# Designing a minibinder against a DUF1904 protein

The target is the DUF1904 domain-containing protein from Fictibacillus arsenicus.

Target sequence: MPFIRFTGFNRETLEIFAPSLIEKIATIANIQKDTIKLELHKTEPLTQSPPSIEILIFPRDQQTFDSLSSLIYEILSKYGYTNVHIFFQLLSPLLYYKNGVSIDESIYFKKFNS

Starting binder sequence: MSIADIDEDVLEDLNEDYLLELFFELVDEAKSASGSERERYRRAFRRFRRVIRRHEARWRARQAQ

Predicted starting complex, target first:
Amino acid sequence: MPFIRFTGFNRETLEIFAPSLIEKIATIANIQKDTIKLELHKTEPLTQSPPSIEILIFPRDQQTFDSLSSLIYEILSKYGYTNVHIFFQLLSPLLYYKNGVSIDESIYFKKFNS
Amino acid sequence: MSIADIDEDVLEDLNEDYLLELFFELVDEAKSASGSERERYRRAFRRFRRVIRRHEARWRARQAQ
Repeated sequence: MPFIRFTGFNRETLEIFAPSLIEKIATIANIQKDTIKLELHKTEPLTQSPPSIEILIFPRDQQTFDSLSSLIYEILSKYGYTNVHIFFQLLSPLLYYKNGVSIDESIYFKKFNS
Repeated sequence: MSIADIDEDVLEDLNEDYLLELFFELVDEAKSASGSERERYRRAFRRFRRVIRRHEARWRARQAQ
């Protein structure tokens, strides 16, 4: 599921390390790598803004978040990104919809009308 | 073996990401189900829901500690 949003990054540099990052994130979070969405967000900062990474993810133990943040920073620092802010937004699987369907949405049973 | 036949104990050991991926595959599989299979898929959907709700409840309980 995870959405990983990069703000203040160079596209060409991000494309170089993205495959390695996807592989390692999939291992640490115990997910299939083809479910990981990497996004480059273009913004116009009004103040001094560090590069940042927002990670939308389902709940994990604190150790998983610590390992993810350490891994991401370790890779980024090799490419010159040493002032990076990383933060997680925890999503509920009960509020995750795909094509209008969720696990807890009772109306989805109406979509299987005979 | 169909996703609809996966036992609740097997589902319980999966993390929420993998569990939801299987659930969405179950939804797609159910679109082709005949009328005679409809109750089988309804039971499978309820099984997935129970498992995910338990995972969420356990996570919320850990956050309250």

All structures and binding effects here are model predictions, so experiments might show something different.

## The binder's third helix

Q: The starting binder is our first template, meaning the best design so far. Is the change Phe48Thr likely to gain or lose affinity for the target?

A: Likely neither; predicted affinity holds, and the template stays. Binder Phe48 only grazes target Ile103, and the small, polar threonine has no lasting contact. Binder Leu20 and Glu56 also slip away from target Pro93, at no evident cost.

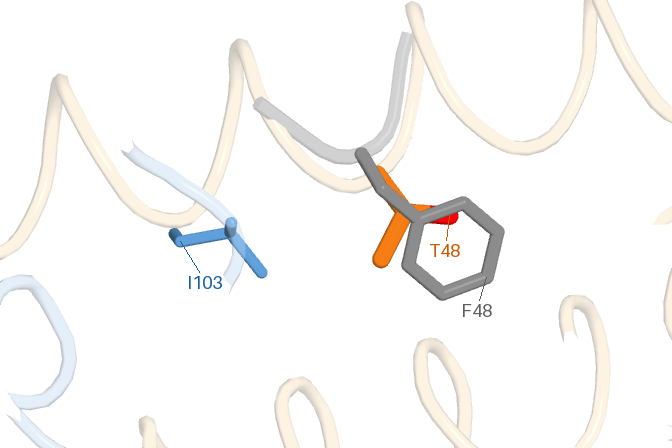
Phe48Thr beside target Ile103, with the old side chain in gray, the new one in orange and the target in blue. Throughout, dashed lines are the polar contacts of just the one model drawn; the discussion ignores those that don't recur across predictions.

Q: What effect does Phe45Leu have on affinity?

A: Predicted affinity decreases. Binder Phe45 rests against two aromatic residues on a target helix, Tyr108 and Phe109. With leucine, the binder cannot be placed reliably. Both side chains are hydrophobic, so the ring's size and flat face probably matter.

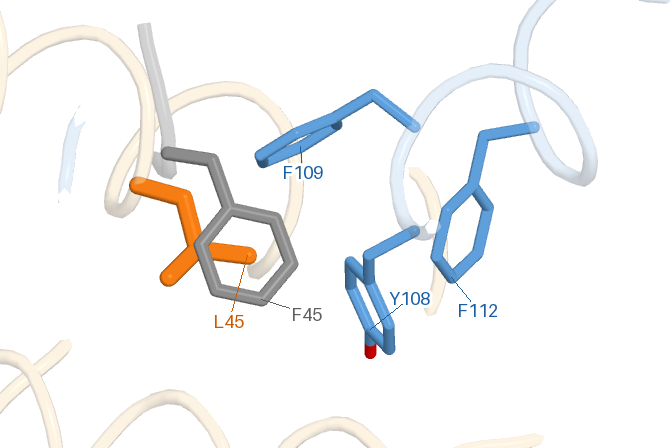
Phe45Leu with target Tyr108, Phe109 and Phe112.

Q: Following Arg53Lys and Glu56Tyr, how does the binder compare with the template?

A: It is predicted to bind better and becomes the template. Binder position 53 trades a salt bridge with target Asp104 for packing against target Leu94. At position 56, tyrosine loses the hydrogen bond to target Ser92 but lies against that residue, retains target Pro93 and Leu94, and reaches target Pro59. Binder Trp59 also gains a hydrogen bond to the backbone of target Arg60. Aromatic rings often sit well against prolines, though neither change can be credited alone.

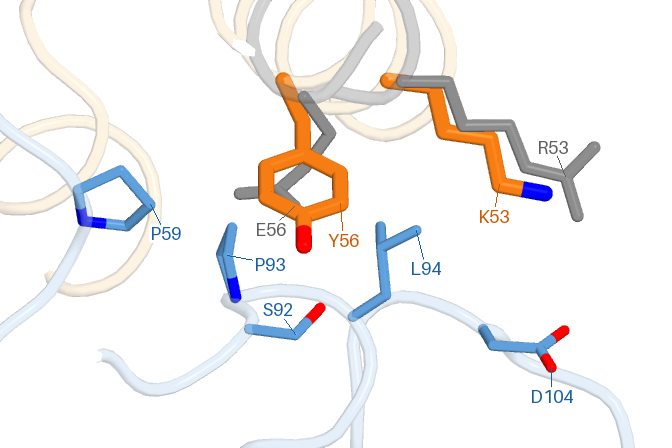
Arg53Lys and Glu56Tyr with target Pro59, Ser92, Pro93, Leu94 and Asp104.

## The hydrophobic centre and its charged borders

Q: Is Leu20Met, in the binder's second helix, a gain, a loss or neutral for binding?

A: A large predicted gain, and this design becomes the template. Leucine touches target Phe58 and Pro93; methionine keeps both and adds target Met1, Tyr96 and Ile103. Its longer, unbranched chain probably follows this hydrophobic surface more closely.

Nearby contacts shift too. Binder Asn15 meets target Arg60 and hydrogen-bonds to the backbone of target Ala29. Binder Asp17 moves its hydrogen bond from the backbone of target Met1 to that of Phe58 and leaves target Ile31, while binder Glu16 leaves target Pro93.

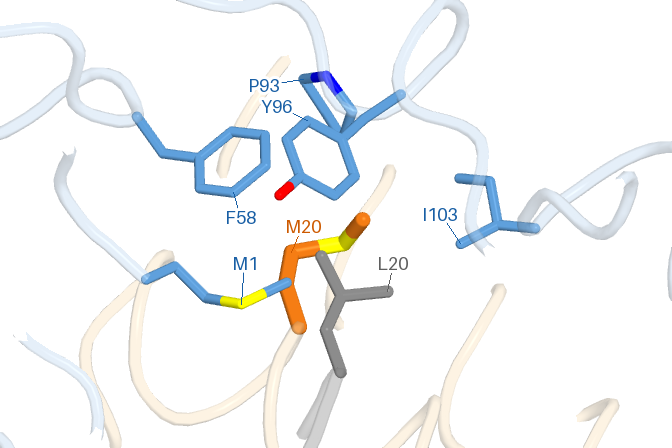
Leu20Met with target Met1, Phe58, Pro93, Tyr96 and Ile103.

Q: Does the Arg38Glu design lose affinity for the target?

A: Yes, predicted affinity falls sharply. Binder Arg38, in the third helix, only brushes target Asn113, yet glutamate leaves the complex without a dependable arrangement. So faint a contact does not explain the loss. Reversing the charge may disturb electrostatics within the binder or between the partners.

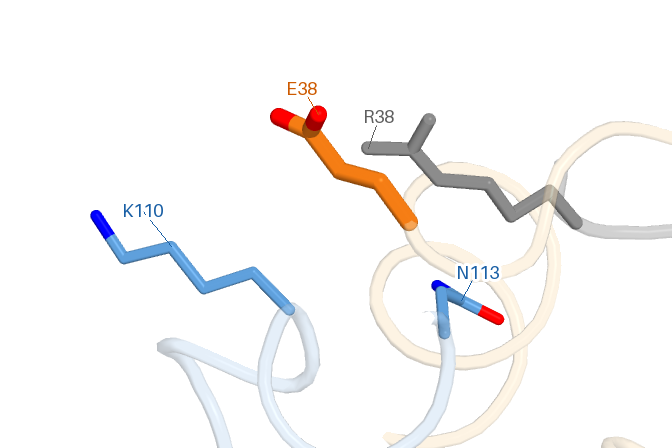
Arg38Glu laid onto the template's pose, with target Lys110 and Asn113.

Q: Is Glu16Lys likely to gain or lose affinity?

A: It is predicted to lose a great deal. Binder Glu16, at the start of the second helix, lies against target Arg60, and the lysine design finds no convincing binding mode. Repulsion between two positive side chains is a plausible cause. Lysine also generally suits a helix's first turn less well than glutamate.

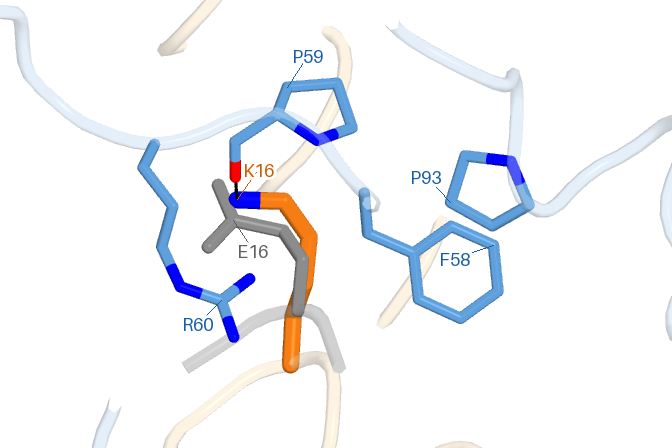
Glu16Lys with target Phe58, Pro59, Arg60 and Pro93.

Q: What do Asp17Arg and Phe24Tyr together do to affinity?

A: Computed affinity decreases greatly, and the binder's placement becomes uncertain. In the template, binder Asp17 touches target Ile57 and Phe58, hydrogen-bonds to the latter's backbone and forms a salt bridge with target Arg60. Binder Phe24 sits against target Met1, Tyr96 and Lys98. Arginine would set like charges together, while tyrosine adds a hydroxyl that may lack a partner. Either or both could be responsible.

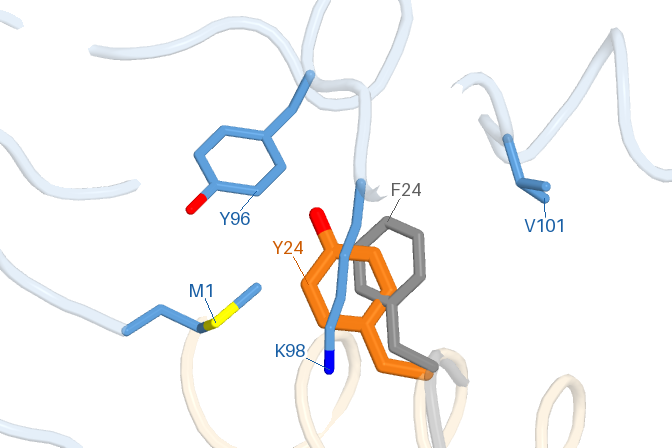
Phe24Tyr laid onto the template's pose, with target Met1, Tyr96, Lys98 and Val101.

Q: Following Asp28Lys, how does binding compare with the template's?

A: It is predicted to be worse. Binder Asp28, further along the second helix, makes glancing contact with target Lys98. Lysine finds no regular partner, and binder Phe24 loses target Met1. Even a loose contact may care about charge, since lysine would repel the residue that aspartate attracts.

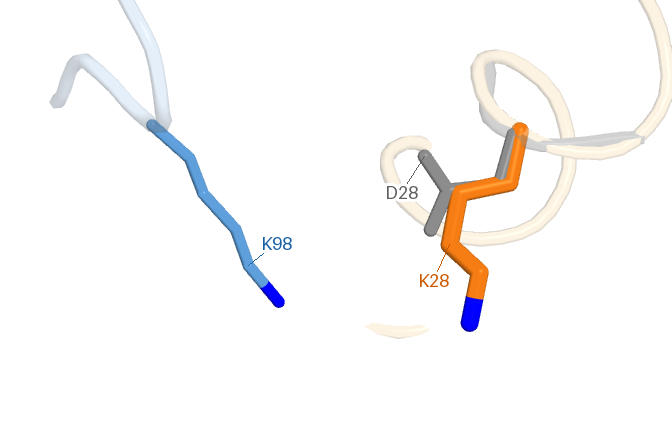
Asp28Lys beside target Lys98.

## The second helix and the target's tail

Q: Should we label Val27Tyr a gain, a loss or neutral?

A: Neutral, by prediction, so valine stays. Binder Val27 touches target Val101 and Phe112, and tyrosine adds target Tyr108. Binder Asp17 also picks up target Met1, and binder Phe24 picks up target Val101. There appears to be room for a ring here, but added contact need not improve a design.

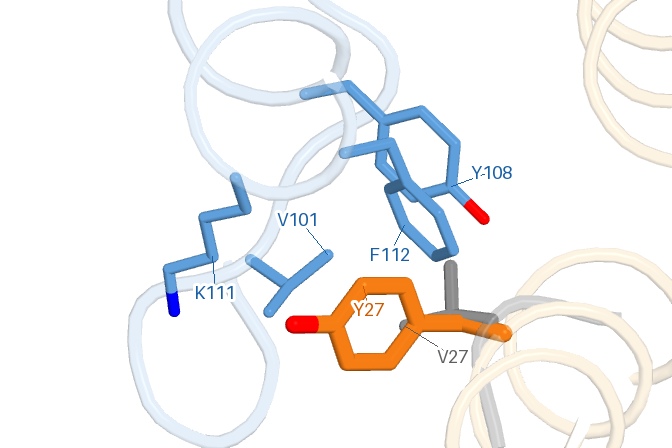
Val27Tyr with target Val101, Tyr108, Lys111 and Phe112.

Q: Does the Glu21Phe design lose affinity?

A: No, predicted affinity is preserved, and the template is unchanged. Binder Glu21 lies against target Met1 and Thr35; phenylalanine keeps both and reaches target Gln32. Glutamate's charge seems dispensable, and extra bulk brings no clear benefit on this partly polar surface.

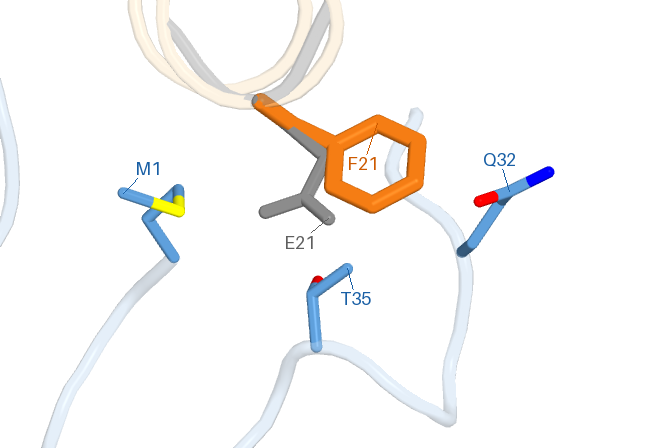
Glu21Phe with target Met1, Gln32 and Thr35.

Q: Is a design with Glu25Tyr and Lys31Ile likely to gain or lose affinity?

A: Likely to lose it, the prediction says. Binder position 25 only skims target Gln32 with either side chain, and isoleucine gives up lysine's faint contact with target Phe112. Elsewhere, binder Phe24 loses target Met1, and binder Lys53 loses target Ile103. Both changes put hydrophobic bulk at the rim without gaining packing, but their effects cannot be separated.

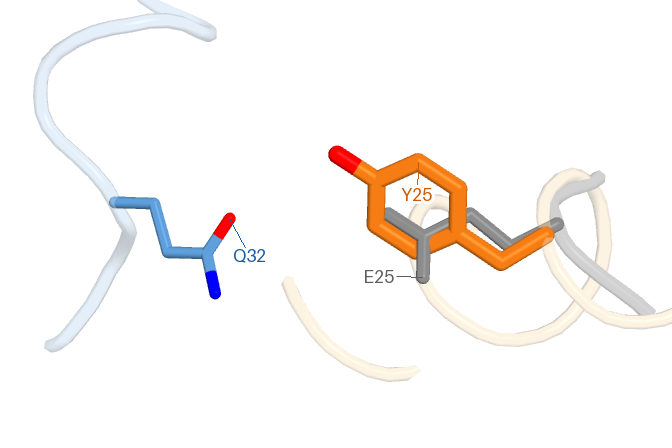
Glu25Tyr beside target Gln32.

Q: How does Phe23Leu affect affinity?

A: Modelled affinity decreases. Binder Phe23 spans Ser102 and Ile103 in a target loop, whereas leucine reaches only Ile103. Binder Glu16, Asp17 and Phe24 gain contacts with target Phe58, Met1 and Val101 respectively, without making up the difference. The broader ring probably covers this loop better.

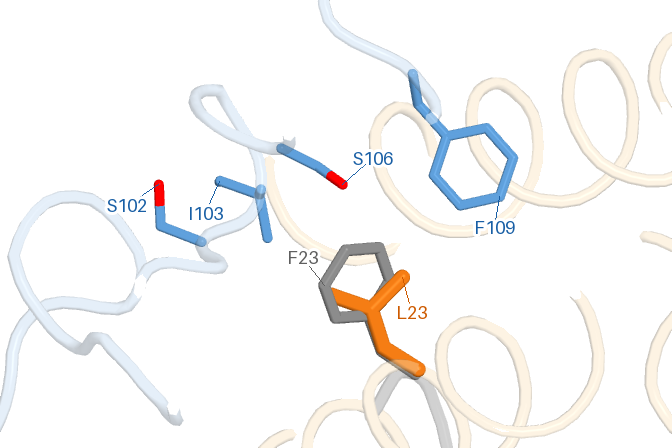
Phe23Leu with target Ser102, Ile103, Ser106 and Phe109.

Q: Following Arg38Ala, back in the third helix, how does the binder compare with the template?

A: It is expected to bind comparably, and arginine stays. The light touch on target Asn113 gives way to alanine resting against target Phe112, and binder Val27 gains target Tyr108. Because arginine can go without evident cost, the trouble with Arg38Glu probably comes from introducing glutamate.

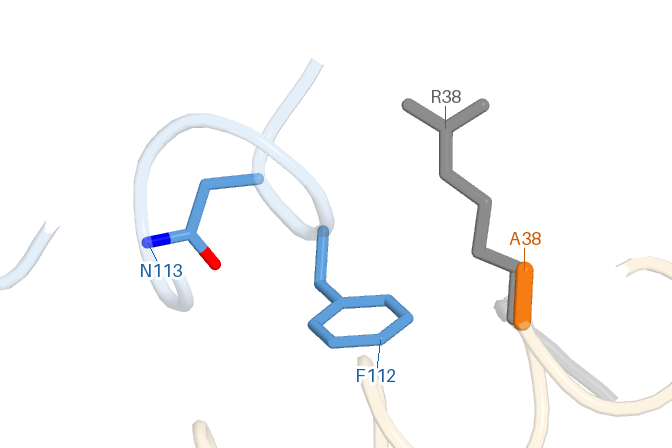
Arg38Ala with target Phe112 and Asn113.

## Around the target's amino terminus

Q: Does Phe24Trp count as a gain, a loss or neutral?

A: A predicted loss. Tryptophan retains target Tyr96 and Lys98 but loses target Met1, and binder Met20 parts from target Tyr96. Binder Glu21 gains a hydrogen bond to the backbone of target Met1, and binder Arg49 meets target Phe109, but these do not compensate. The larger ring may crowd the binder's methionine, one helical turn away.

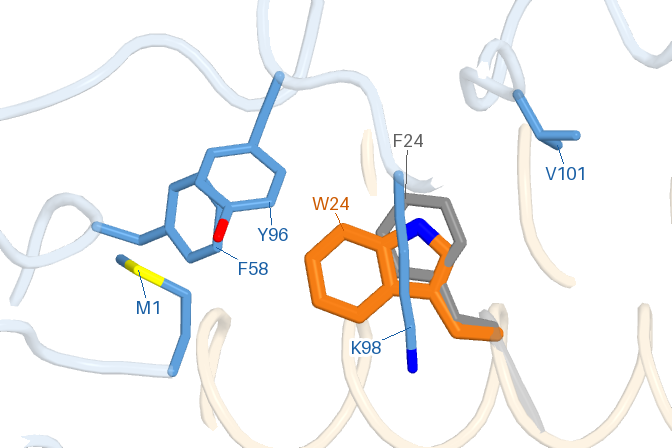
Phe24Trp with target Met1, Phe58, Tyr96, Lys98 and Val101.

Q: Does the Glu21Asp design lose affinity?

A: No, it is predicted to gain affinity and becomes the template. Aspartate still touches target Met1 and Thr35, and now hydrogen-bonds to both, through the backbone in the case of Met1. Binder Asp28 gains a salt bridge with target Lys98, and binder Tyr18 meets target Ile31. Target Met1 gains binder Asp17 as a neighbour and loses binder Phe24.

With one methylene fewer, aspartate probably holds its carboxylate at a better distance. That would also explain why glutamate and phenylalanine fare alike, since neither makes these bonds in that comparison.

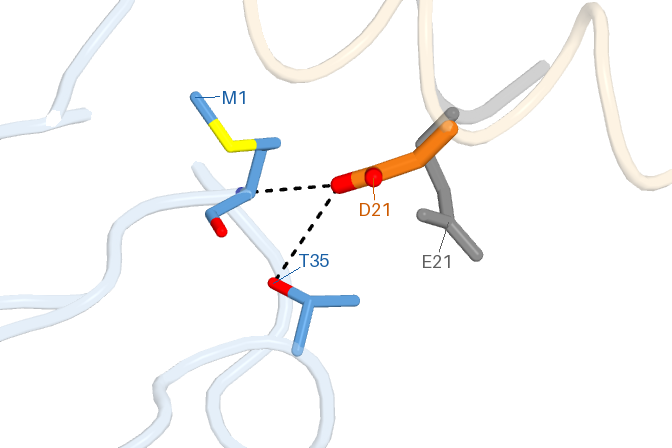
Glu21Asp with target Met1 and Thr35.

Q: Is a design with Asp17Trp and Tyr18Met likely to gain or lose affinity?

A: It is predicted to lose heavily. Tryptophan keeps the hydrogen bond to the backbone of target Phe58 and spreads onto target Pro2, Ala29 and Ile31, but it can only lean on target Arg60, where aspartate forms a salt bridge. Methionine abandons tyrosine's contacts with target Ile31 and Gln32 and scarcely reaches target Asn30. Binder Asp21 loses its packing against target Met1 and its hydrogen bond to target Thr35, and binder Asp28 loses its bridge to target Lys98. The pair appears to disrupt polar contacts along the helix, though neither change is tested alone.

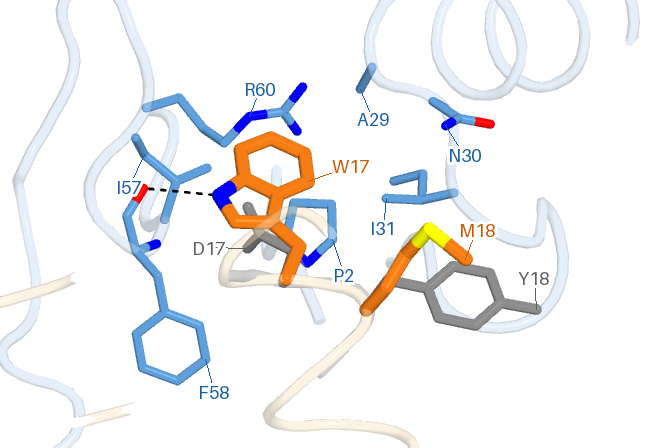
Asp17Trp and Tyr18Met with target Pro2, Ala29, Asn30, Ile31, Ile57, Phe58 and Arg60.

## The whole interface

The best design carries Leu20Met, Glu21Asp, Arg53Lys and Glu56Tyr, and is predicted to bind far better than the starting binder, with a confidently modelled interface.

Final binder sequence: MSIADIDEDVLEDLNEDYLMDLFFELVDEAKSASGSERERYRRAFRRFRRVIKRHYARWRARQAQ

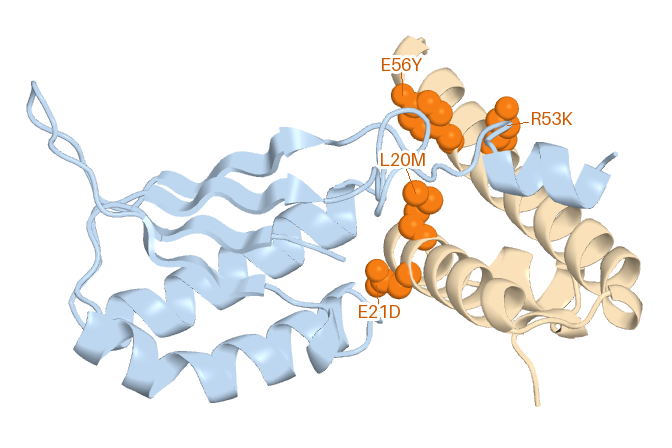
The final complex, with the target in pale blue, the binder in pale orange and the side chains that differ from the start as orange spheres.

At the centre, the predictions favor closely fitted hydrophobic side chains on the binder. These are methionine at 20 against target Phe58, Pro93, Tyr96 and Ile103, phenylalanines at 23 and 24 along the target's loop residues from Tyr96 to Ile103, and phenylalanine at 45 against target Phe109 and Phe112. Binder Lys53 and Tyr56 are favored as a pair around target Leu94, and in the final complex that lysine also bridges to target Asp104.

Along the second helix, the predictions favor acidic binder residues: Glu16 and Asp17 facing target Arg60, Asp28 facing target Lys98, and the short Asp21 bonding to target Met1 and Thr35. Binder positions 27, 38 and 48 tolerate tyrosine, alanine and threonine respectively, without benefit.

The predictions argue against positive charge at binder positions 16 and 28, glutamate at 38, leucine at 23 or 45, and tryptophan at 24. Replacing binder Asp17 or adding hydrophobic bulk at 25 and 31 also looks unfavorable, although that evidence comes only from paired changes.